Side-chain replacements in a minibinder against a bacterial ACT domain-containing protein

A proline, a residue that often interrupts helices, sits within a helix at this site on the target, a bacterial ACT domain-containing protein. Leucines flank its ring, and a strand and several loops lie nearby. The binder is a helical protein of 94 residues. None of these binders has been made or tested, so all structures and binding effects are predictions.

Target sequence: MAVATQKSQSDPVRQFSIFLANKAGRLLELIRILHSRQVHVVALTILDTTDSSIVRMVVDDPDQARAIFHEQAVAHTESTVVAVELGAATELPKVLSSLLEAEINILTTYAFLVRPEARPALCLNLDDNELGAQVLGRGGFKLLGQGDISR

Starting binder: EEKYLSPEQKIEFNKVAKKFIESFVNYLKEKGISPKIFLKLLKNGLLDGNVFLNLILYALKEEGKDFSKDISPEYRKKLAKEIRNEFIKVLESQ

Here is the predicted structure of the unmutated complex.
């Protein structure tokens, strides 16, 4: 018997949580390093604490980003995030109400950075990402996969 | 160096922003959804104000008014905060 070796196309958007000391310029330095290696930040949010920052980001090359984080000894974790494209302003309340009606809690959100040629998009960290993705998909909203932002 | 919207651009931006907020609130009323739920999301920082900014800029771009070229990242942050605060004001008045 042959085990199927075809990679399952995992399409959920990959999110890094990065733990940085609260030092001016450290994040900018890391972003410049990423950019020099052709890794571009697509979405970013910062949660500051007294002693450190938690940075959440989505990039266009997560495998290369992981390599860079290891090379730079940057503490990080990886997860997935629900990413929804918003083609019109009227879609935002519809997305939010769909999640509410399904009793799905929004833990955090952050916007995709403005990109030429791209519609606005929102990263959603939900208490049930899988159900949230199903609810939004059935609602007719366009969910972005990693392949939609990686190239 | 920081780039800003011109006074004329700011008027147009504010007009689209008001329309966006009004449409959002009207949708909540139509669905019978309490604005308190979204007010809580905004006040607790759980709903990102940058999404409002991006939607407003996109709506302007669809009207042929691409203001995104005229604003710096620092000014974007300021605009996003202003929109969030205006959104909160409107929801509190409901």
């Amino acid at each position: 018997m042959a085990v199927a070796t075809q990679k399952s196309q995992s399409d959920p958007v990959r999110q890094f949580s990065i733990f940085l000391a609260n030092k001016a310029g450290r994040l900018l330095e890391l972003i410049r390093i990423l950019h020099s290696r052709q890794v571009h930040v697509v979405a970013l949010t910062i949660l500051d604490t007294t002693d450190s920052s938690i940075v959440r980001m989505v990039v266009d090359d997560p495998d290369q980003a992981r390599a860079i984080f290891h090379e730079q000894a940057v503490a990080h974790t990886e997860s997935t995030v629900v990413a929804v494209e918003l083609g019109a302003a009227t879609e935002l309340p519809k997305v939010l109400s769909s999640l509410l009606e399904a009793e799905i809690n929004i833990l955090t959100t952050y916007a995709f950075l403005v990109r030429p040629e791209a519609r606005p998009a929102l990263c959603l960290n939900l208490d049930d990402n899988e159900l949230g993705a199903q609810v939004l998909g059935r609602g007719g909203f366009k969910l972005l996969g990693q392949g939609d932002i990686s190239r | 160096e920081e780039k800003y919207l011109s006074p004329e651009q700011k008027i147009e931006f504010n007009k689209v922003a008001k329309k966006f907020i009004e449409s959002f609130v009207n949708y909540l009323k139509e669905k019978g959804i309490s604005p308190k739920i979204f007010l809580k999301l905004l006040k607790n920082g759980l709903l990102d104000g940058n999404v409002f900014l991006n939607l407003i800029l996109y709506a302007l771009k669809e009207e042929g008014k691409d203001f995104s070229k005229d604003i710096s990242p620092e000014y974007r942050k300021k605009l996003a905060k202003e929109i969030r605060n205006e959104f909160i004001k409107v929801l509190e008045s409901q």

Each mutant is built from and compared with the parent sequence, the best design up to that point. Replaced residues always belong to the binder, and the residues they contact belong to the target.

Mutant 1. The replacements are Phe24 to Leu, Phe38 to Tyr, Val51 to Thr and Lys61 to Arg. Phe24, in helix 1, rests on target Leu92, Pro93 and Leu96, and Phe38, in helix 2, on Leu96. In helix 3, Val51 meets Leu122 and Lys61 grazes Glu117. Incorporating all four is predicted to reduce affinity sharply. No reliable bound arrangement emerges, perhaps because several hydrophobic contacts become smaller or more polar at once.

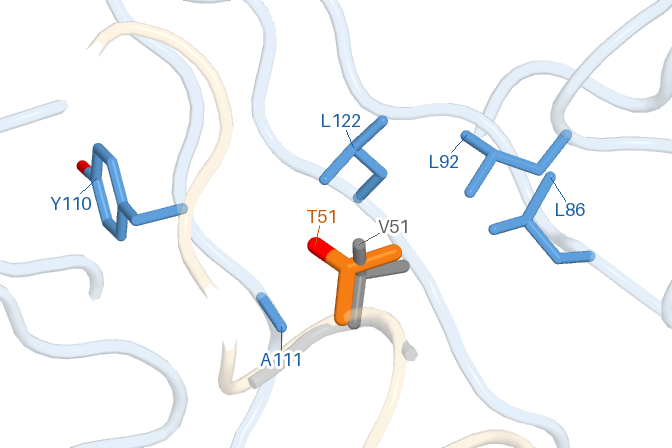
Val51 to Thr beside target Leu92, Ala111 and Leu122, with the old side chain gray, the new one orange and target residues blue. These views use one predicted model apiece and draw its polar contacts as dashes; the text goes by what most predictions agree on, which may be fewer bonds.

Mutant 2. Next come Leu46 to Ile and Pro73 to Asp. Leu46 lies in a loop whose backbone hydrogen-bonds to Thr109 of the target strand, while Pro73, in helix 4, has no lasting contact. Were the binder to take on both, the predicted result would be improved binding, and this mutant becomes the parent sequence. Ile46 keeps the hydrogen bonds and adds packing against Ile106, Leu107 and Thr108. Its beta-branched shape plausibly suits an extended backbone, although Asp73 may also contribute.

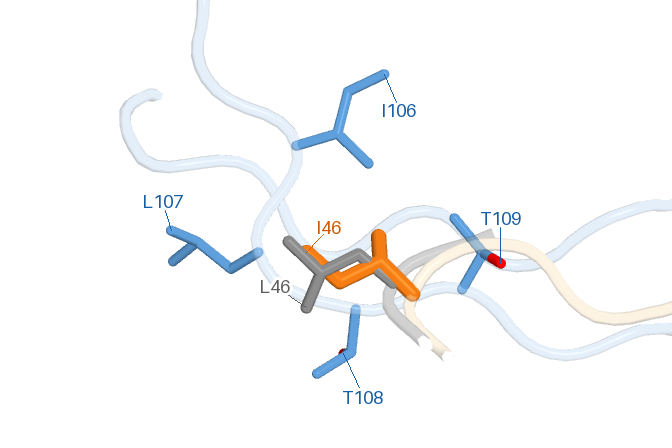
Leu46 to Ile beside target Ile106, Leu107, Thr108 and Thr109.

Mutant 3. This mutant combines Tyr27 to Leu, Ile46 to Thr, Tyr58 to Gln and Arg76 to Asn. Tyr27, in helix 1, covers target Pro93 and Lys94, and Ile46 lines the strand. Tyr58, in helix 3, lies against Arg119 and Pro120, hydrogen-bonding to the arginine, and Arg76, in helix 4, brushes Val114. The predicted call is greatly reduced binding. The binder can no longer be placed with confidence, possibly because it gives up two aromatic rings and some hydrophobic surface at the strand.

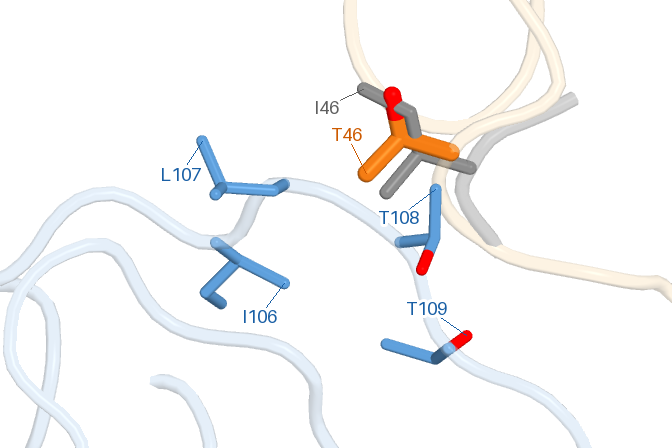
Ile46 to Thr beside target Ile106 through Thr109.

Mutant 4. The replacements are Tyr27 to Phe, Lys31 to Gln, Phe38 to Ala and Leu55 to Arg. Along the target helix, Tyr27 covers Pro93 and Lys94, Lys31 just reaches Glu101, and Phe38 meets Leu96. Leu55, in helix 3, nestles among Leu86, Ala89, Leu92 and Pro120. Provided all four are present, the binder's hold is expected to loosen greatly. The modelled complex is too uncertain to read, but a charge in the nonpolar pocket and a gap left by Phe38 are plausible causes.

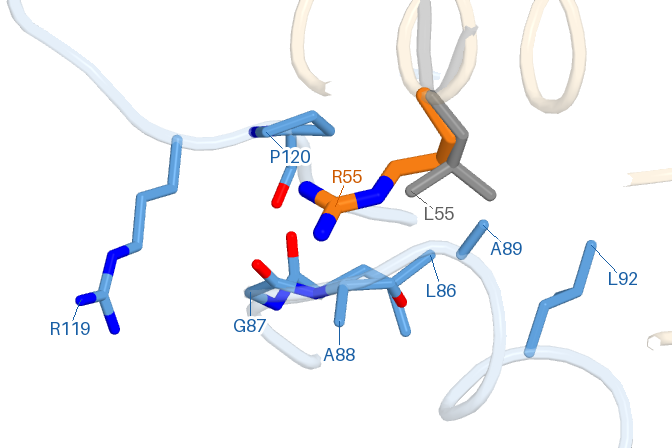
Leu55 to Arg, overlaid on the parent's pose, among target Leu86, Ala89, Leu92 and Pro120.

Mutant 5. Tyr27 to Phe, over target Pro93 and Lys94, is now paired with Ile33 to Val, at a loop position that skims Ser97 and Leu100. The thing to know about this pair is that it leaves the predicted interaction about the same, so the parent sequence stays. Both new residues keep the old contacts, and binder Leu47 gains one with Thr109. The tyrosine hydroxyl appears dispensable, which suggests that mutant 4 suffers from its other replacements.

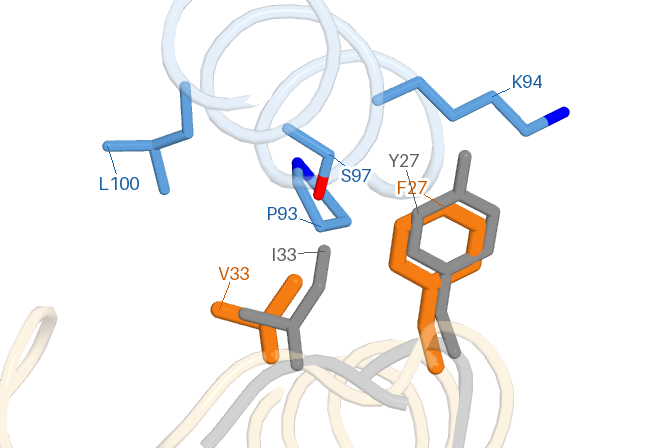
Tyr27 to Phe and Ile33 to Val beside target Pro93, Lys94, Ser97 and Leu100.

Mutant 6. Here Phe20 to Leu joins Phe52 to Trp. Phe20, in helix 1, touches target Ala89, and Phe52, in helix 3, touches Leu92. For this pair, binding is expected to fall steeply. The new side chains keep the same partners, so the contacts do not explain the loss.

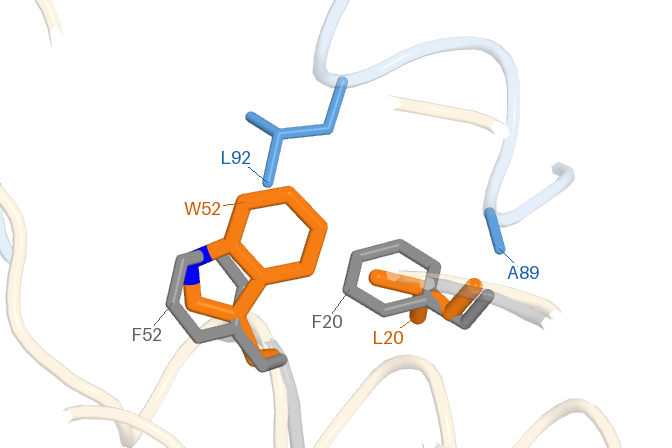
Phe20 to Leu and Phe52 to Trp beside target Ala89 and Leu92.

Mutant 7. The replacements are Phe24 to Tyr, Tyr27 to Trp, Phe38 to Met and Leu55 to Glu. The three original rings cover target Leu92, Pro93, Lys94 and Leu96, while Leu55 fills its pocket. Incorporating this set is predicted to cut affinity severely. No dependable pose results. Burying a carboxylate at position 55 is probably costly, though its effect cannot be separated from the others.

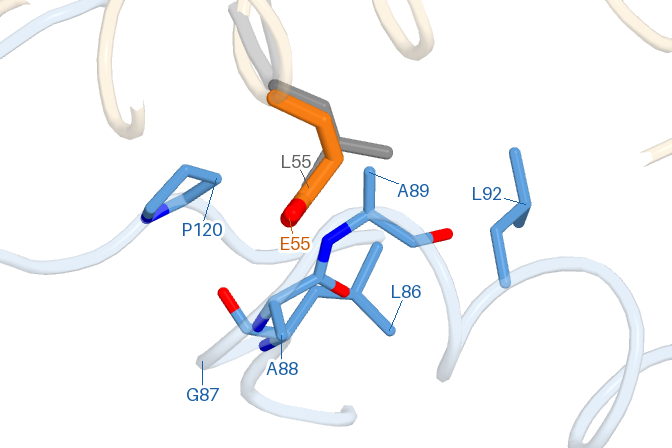
Leu55 to Glu, overlaid on the parent's pose, among target Leu86, Ala89, Leu92 and Pro120.

Mutant 8. Phe24 to His and Leu55 to Val alter two residues that share target Leu92. Were the binder to take on both, the predicted result would be a loss of binding. His24 keeps Pro93 but gives up Leu92 and Leu96, and Val55 keeps Leu86 and Ala89 but gives up Leu92 and Pro120. A smaller, more polar ring and a shorter aliphatic chain seem to cover this hydrophobic surface less fully.

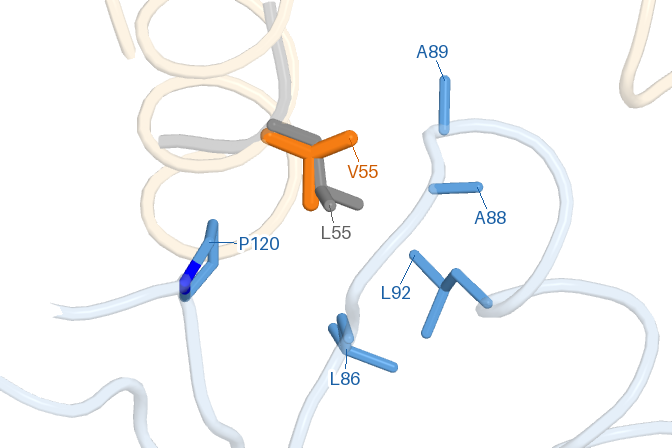
Leu55 to Val among target Leu86, Ala89, Leu92 and Pro120.

Mutant 9. This mutant carries Phe20 to Tyr, Asn54 to Val, Ile56 to Val and Val90 to Leu. Phe20 touches target Ala89, Asn54 in helix 3 hydrogen-bonds to the backbone of Phe112, and the other two have no persistent contact. The predicted call is essentially unchanged binding, and the parent sequence stays. Tyr20 adds a hydrogen bond to the Ala89 backbone, while Val54 trades the Phe112 bond for packing against Ala111. Binder Leu47 gains Leu96 and Thr109, and binder Val51 exchanges Leu92 for Thr109. These gains and losses may cancel.

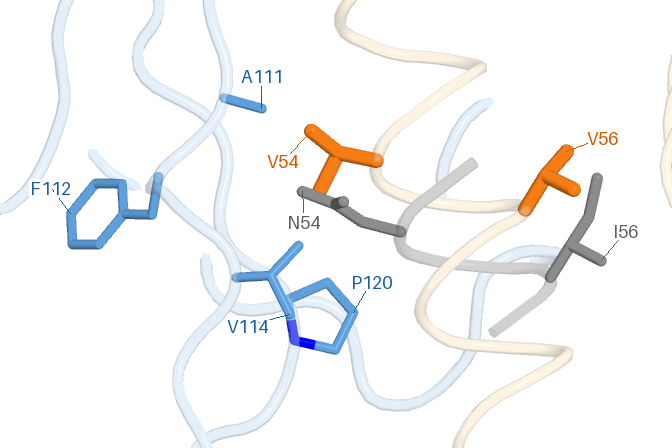
Asn54 to Val and Ile56 to Val, with target Ala111, Phe112, Val114 and Pro120.

Mutant 10. The replacements are Phe24 to Leu, Ile37 to Lys, Val51 to Ile and Phe52 to Lys. Phe24, Val51 and Phe52 converge on target Leu92, and Ile37, in helix 2, meets Leu100. Provided all four are present, the modelled hold loosens greatly. Leu24 retains only Pro93, Lys37 loses steady contact, and Lys52 scarcely reaches Leu92. Ile51 touches Leu86, Ala111 and Leu122, and binder Leu47 and Asp48 gain contacts, but these apparently cannot offset the uncovering of the target helix.

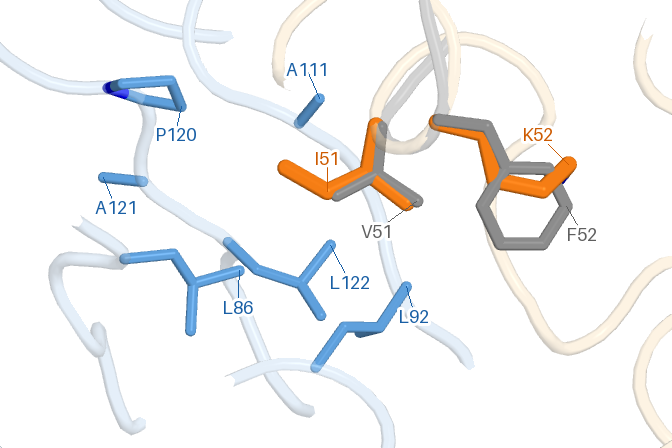
Val51 to Ile and Phe52 to Lys beside target Leu86, Leu92, Ala111 and Leu122.

Mutant 11. Ile46 to Leu restores the starting residue at the target strand, and Asn54 to Arg changes the partner of the Phe112 backbone. The thing to know about this pair is that it greatly weakens the predicted interaction. Leu46 keeps Leu107 and the Thr109 bonds but loses Ile106 and Thr108. Arg54 bonds to the backbones of Phe112 and Leu113 and lies against Leu113 and Val114. The lost strand packing fits mutant 2, though the bulky arginine may carry its own cost despite its added contacts.

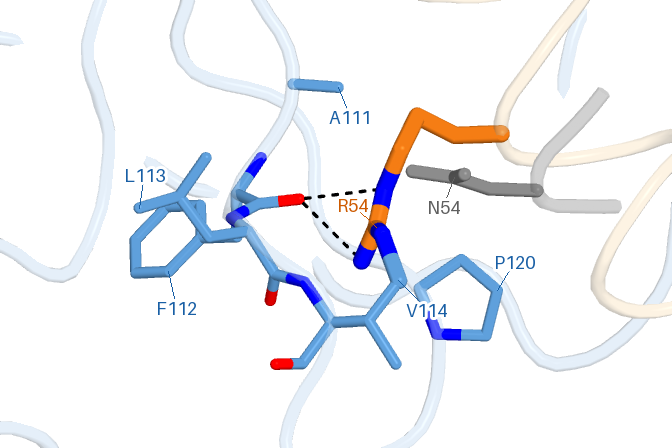
Asn54 to Arg beside target Phe112, Leu113 and Val114.

Mutant 12. Phe24 to Leu and Phe38 to Asp change two rings that rest on target Leu96. For these replacements, binding is expected to fall sharply. The binder's position becomes uncertain. Aspartate is probably a poor neighbor for the target leucine, but every mutant so far with Leu24 also fares badly, so either could be responsible.

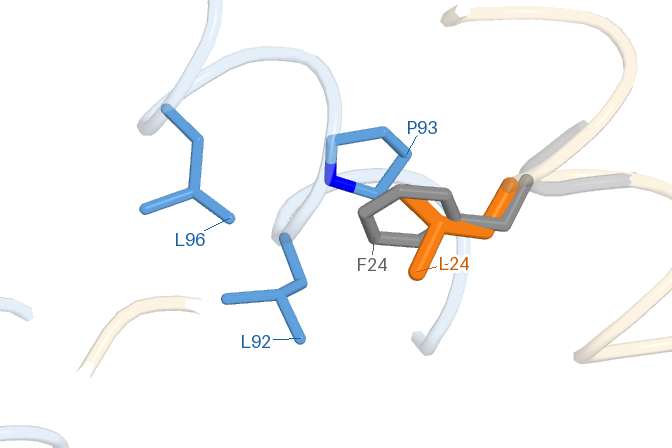
Phe24 to Leu, overlaid on the parent's pose, beside target Leu92, Pro93 and Leu96.

Mutant 13. Asn50 to His and Leu55 to Gly both fall in helix 3, where Asn50 grazes target Ala111 and Leu55 occupies its pocket. Incorporating them is predicted to reduce affinity greatly. His50 remains marginal, and Gly55 makes no stable contact. The likeliest explanation is that glycine empties the pocket, and it may also destabilize the helix.

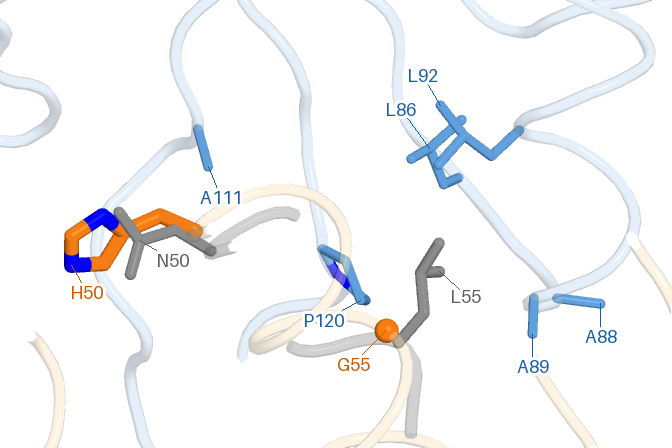
Leu55 to Gly and Asn50 to His, with target Leu86, Ala89, Leu92, Ala111 and Pro120.

Mutant 14. The replacements are Asn14 to Asp, Lys40 to Asn, Asn50 to Asp and Tyr58 to Met. The first two, in helices 1 and 2, have no lasting contact. Asn50 grazes target Ala111, and Tyr58 engages Arg119 and Pro120. Were the binder to take on all four, the predicted result would be improved binding, and this mutant becomes the parent sequence. Met58 leaves Arg119, keeps Pro120 and gains Gly87 and Ala88, while contacts at the other three positions are unchanged. Flexible methionine may fit better between the target loops, but the binder's more negative charge could also matter.

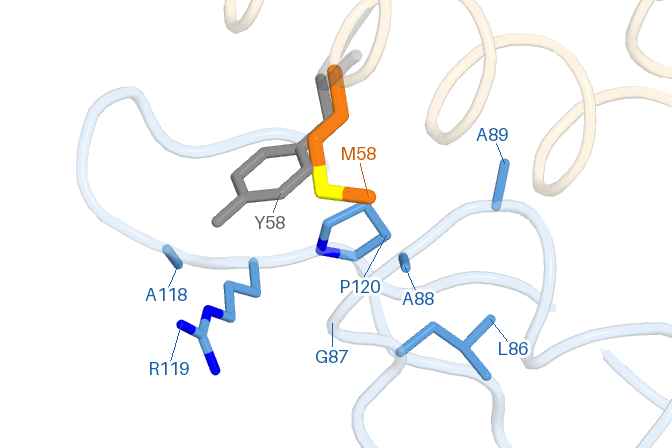
Tyr58 to Met beside target Gly87, Ala88, Arg119 and Pro120.

Mutant 15. Phe38 to Tyr is paired with Leu55 to Asn. Phe38 now rests on target Leu96 and Leu100, and Leu55 still fills its pocket. Provided both are present, the binder's hold is predicted to loosen greatly. Tyr38 keeps its packing and adds hydrogen bonds to Ser97, but Asn55 loses Leu86 and Pro120, and binder Phe24 loses Leu96. The new polar contacts seem not to repay the lost hydrophobic ones.

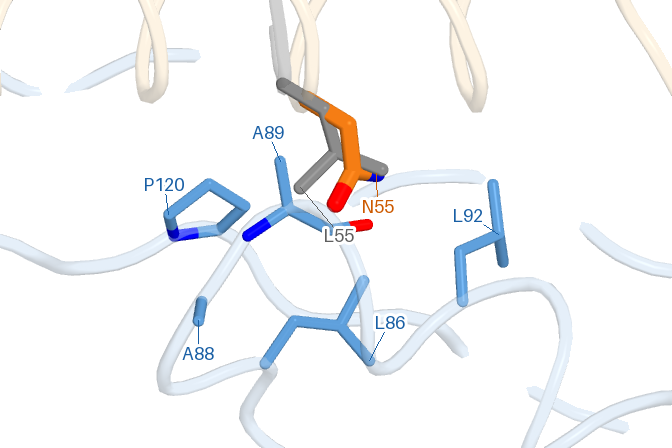
Leu55 to Asn among target Leu86, Ala89, Leu92 and Pro120.

The best design is mutant 14, which has a confidently modelled interface and is predicted to bind far better than the starting binder. It carries Leu46 to Ile and Pro73 to Asp, together with Asn14 to Asp, Lys40 to Asn, Asn50 to Asp and Tyr58 to Met.

Final binder: EEKYLSPEQKIEFDKVAKKFIESFVNYLKEKGISPKIFLNLLKNGILDGDVFLNLILMALKEEGKDFSKDISDEYRKKLAKEIRNEFIKVLESQ

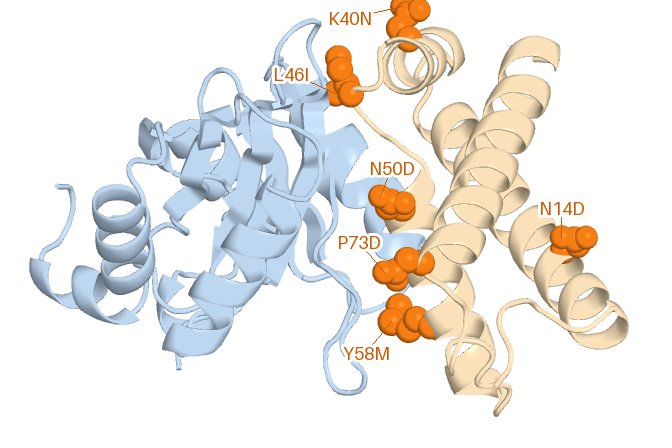
The final complex, with the target pale blue, the binder pale orange and side chains that differ from the start as orange spheres.

The predictions favor a binder that covers the target helix from Ala89 to Leu100 with large hydrophobic side chains: phenylalanine at binder positions 24, 38 and 52, isoleucine at 37, and either phenylalanine or tyrosine at 20 and 27. They favor leucine at 55, in the pocket formed by target Leu86, Ala89, Leu92 and Pro120, and isoleucine at 46, where backbone pairing with target Thr109 combines with side-chain packing. Methionine at 58 appears to suit the target loops, while the hydrogen bond from position 54 seems replaceable.

Every mutant has several replacements, so these preferences are inferences. The clearest things to avoid are smaller, polar or charged residues at position 55 and the loss of aromatic cover over target Leu92 and Leu96, for which extra hydrogen bonds nearby are not predicted to compensate.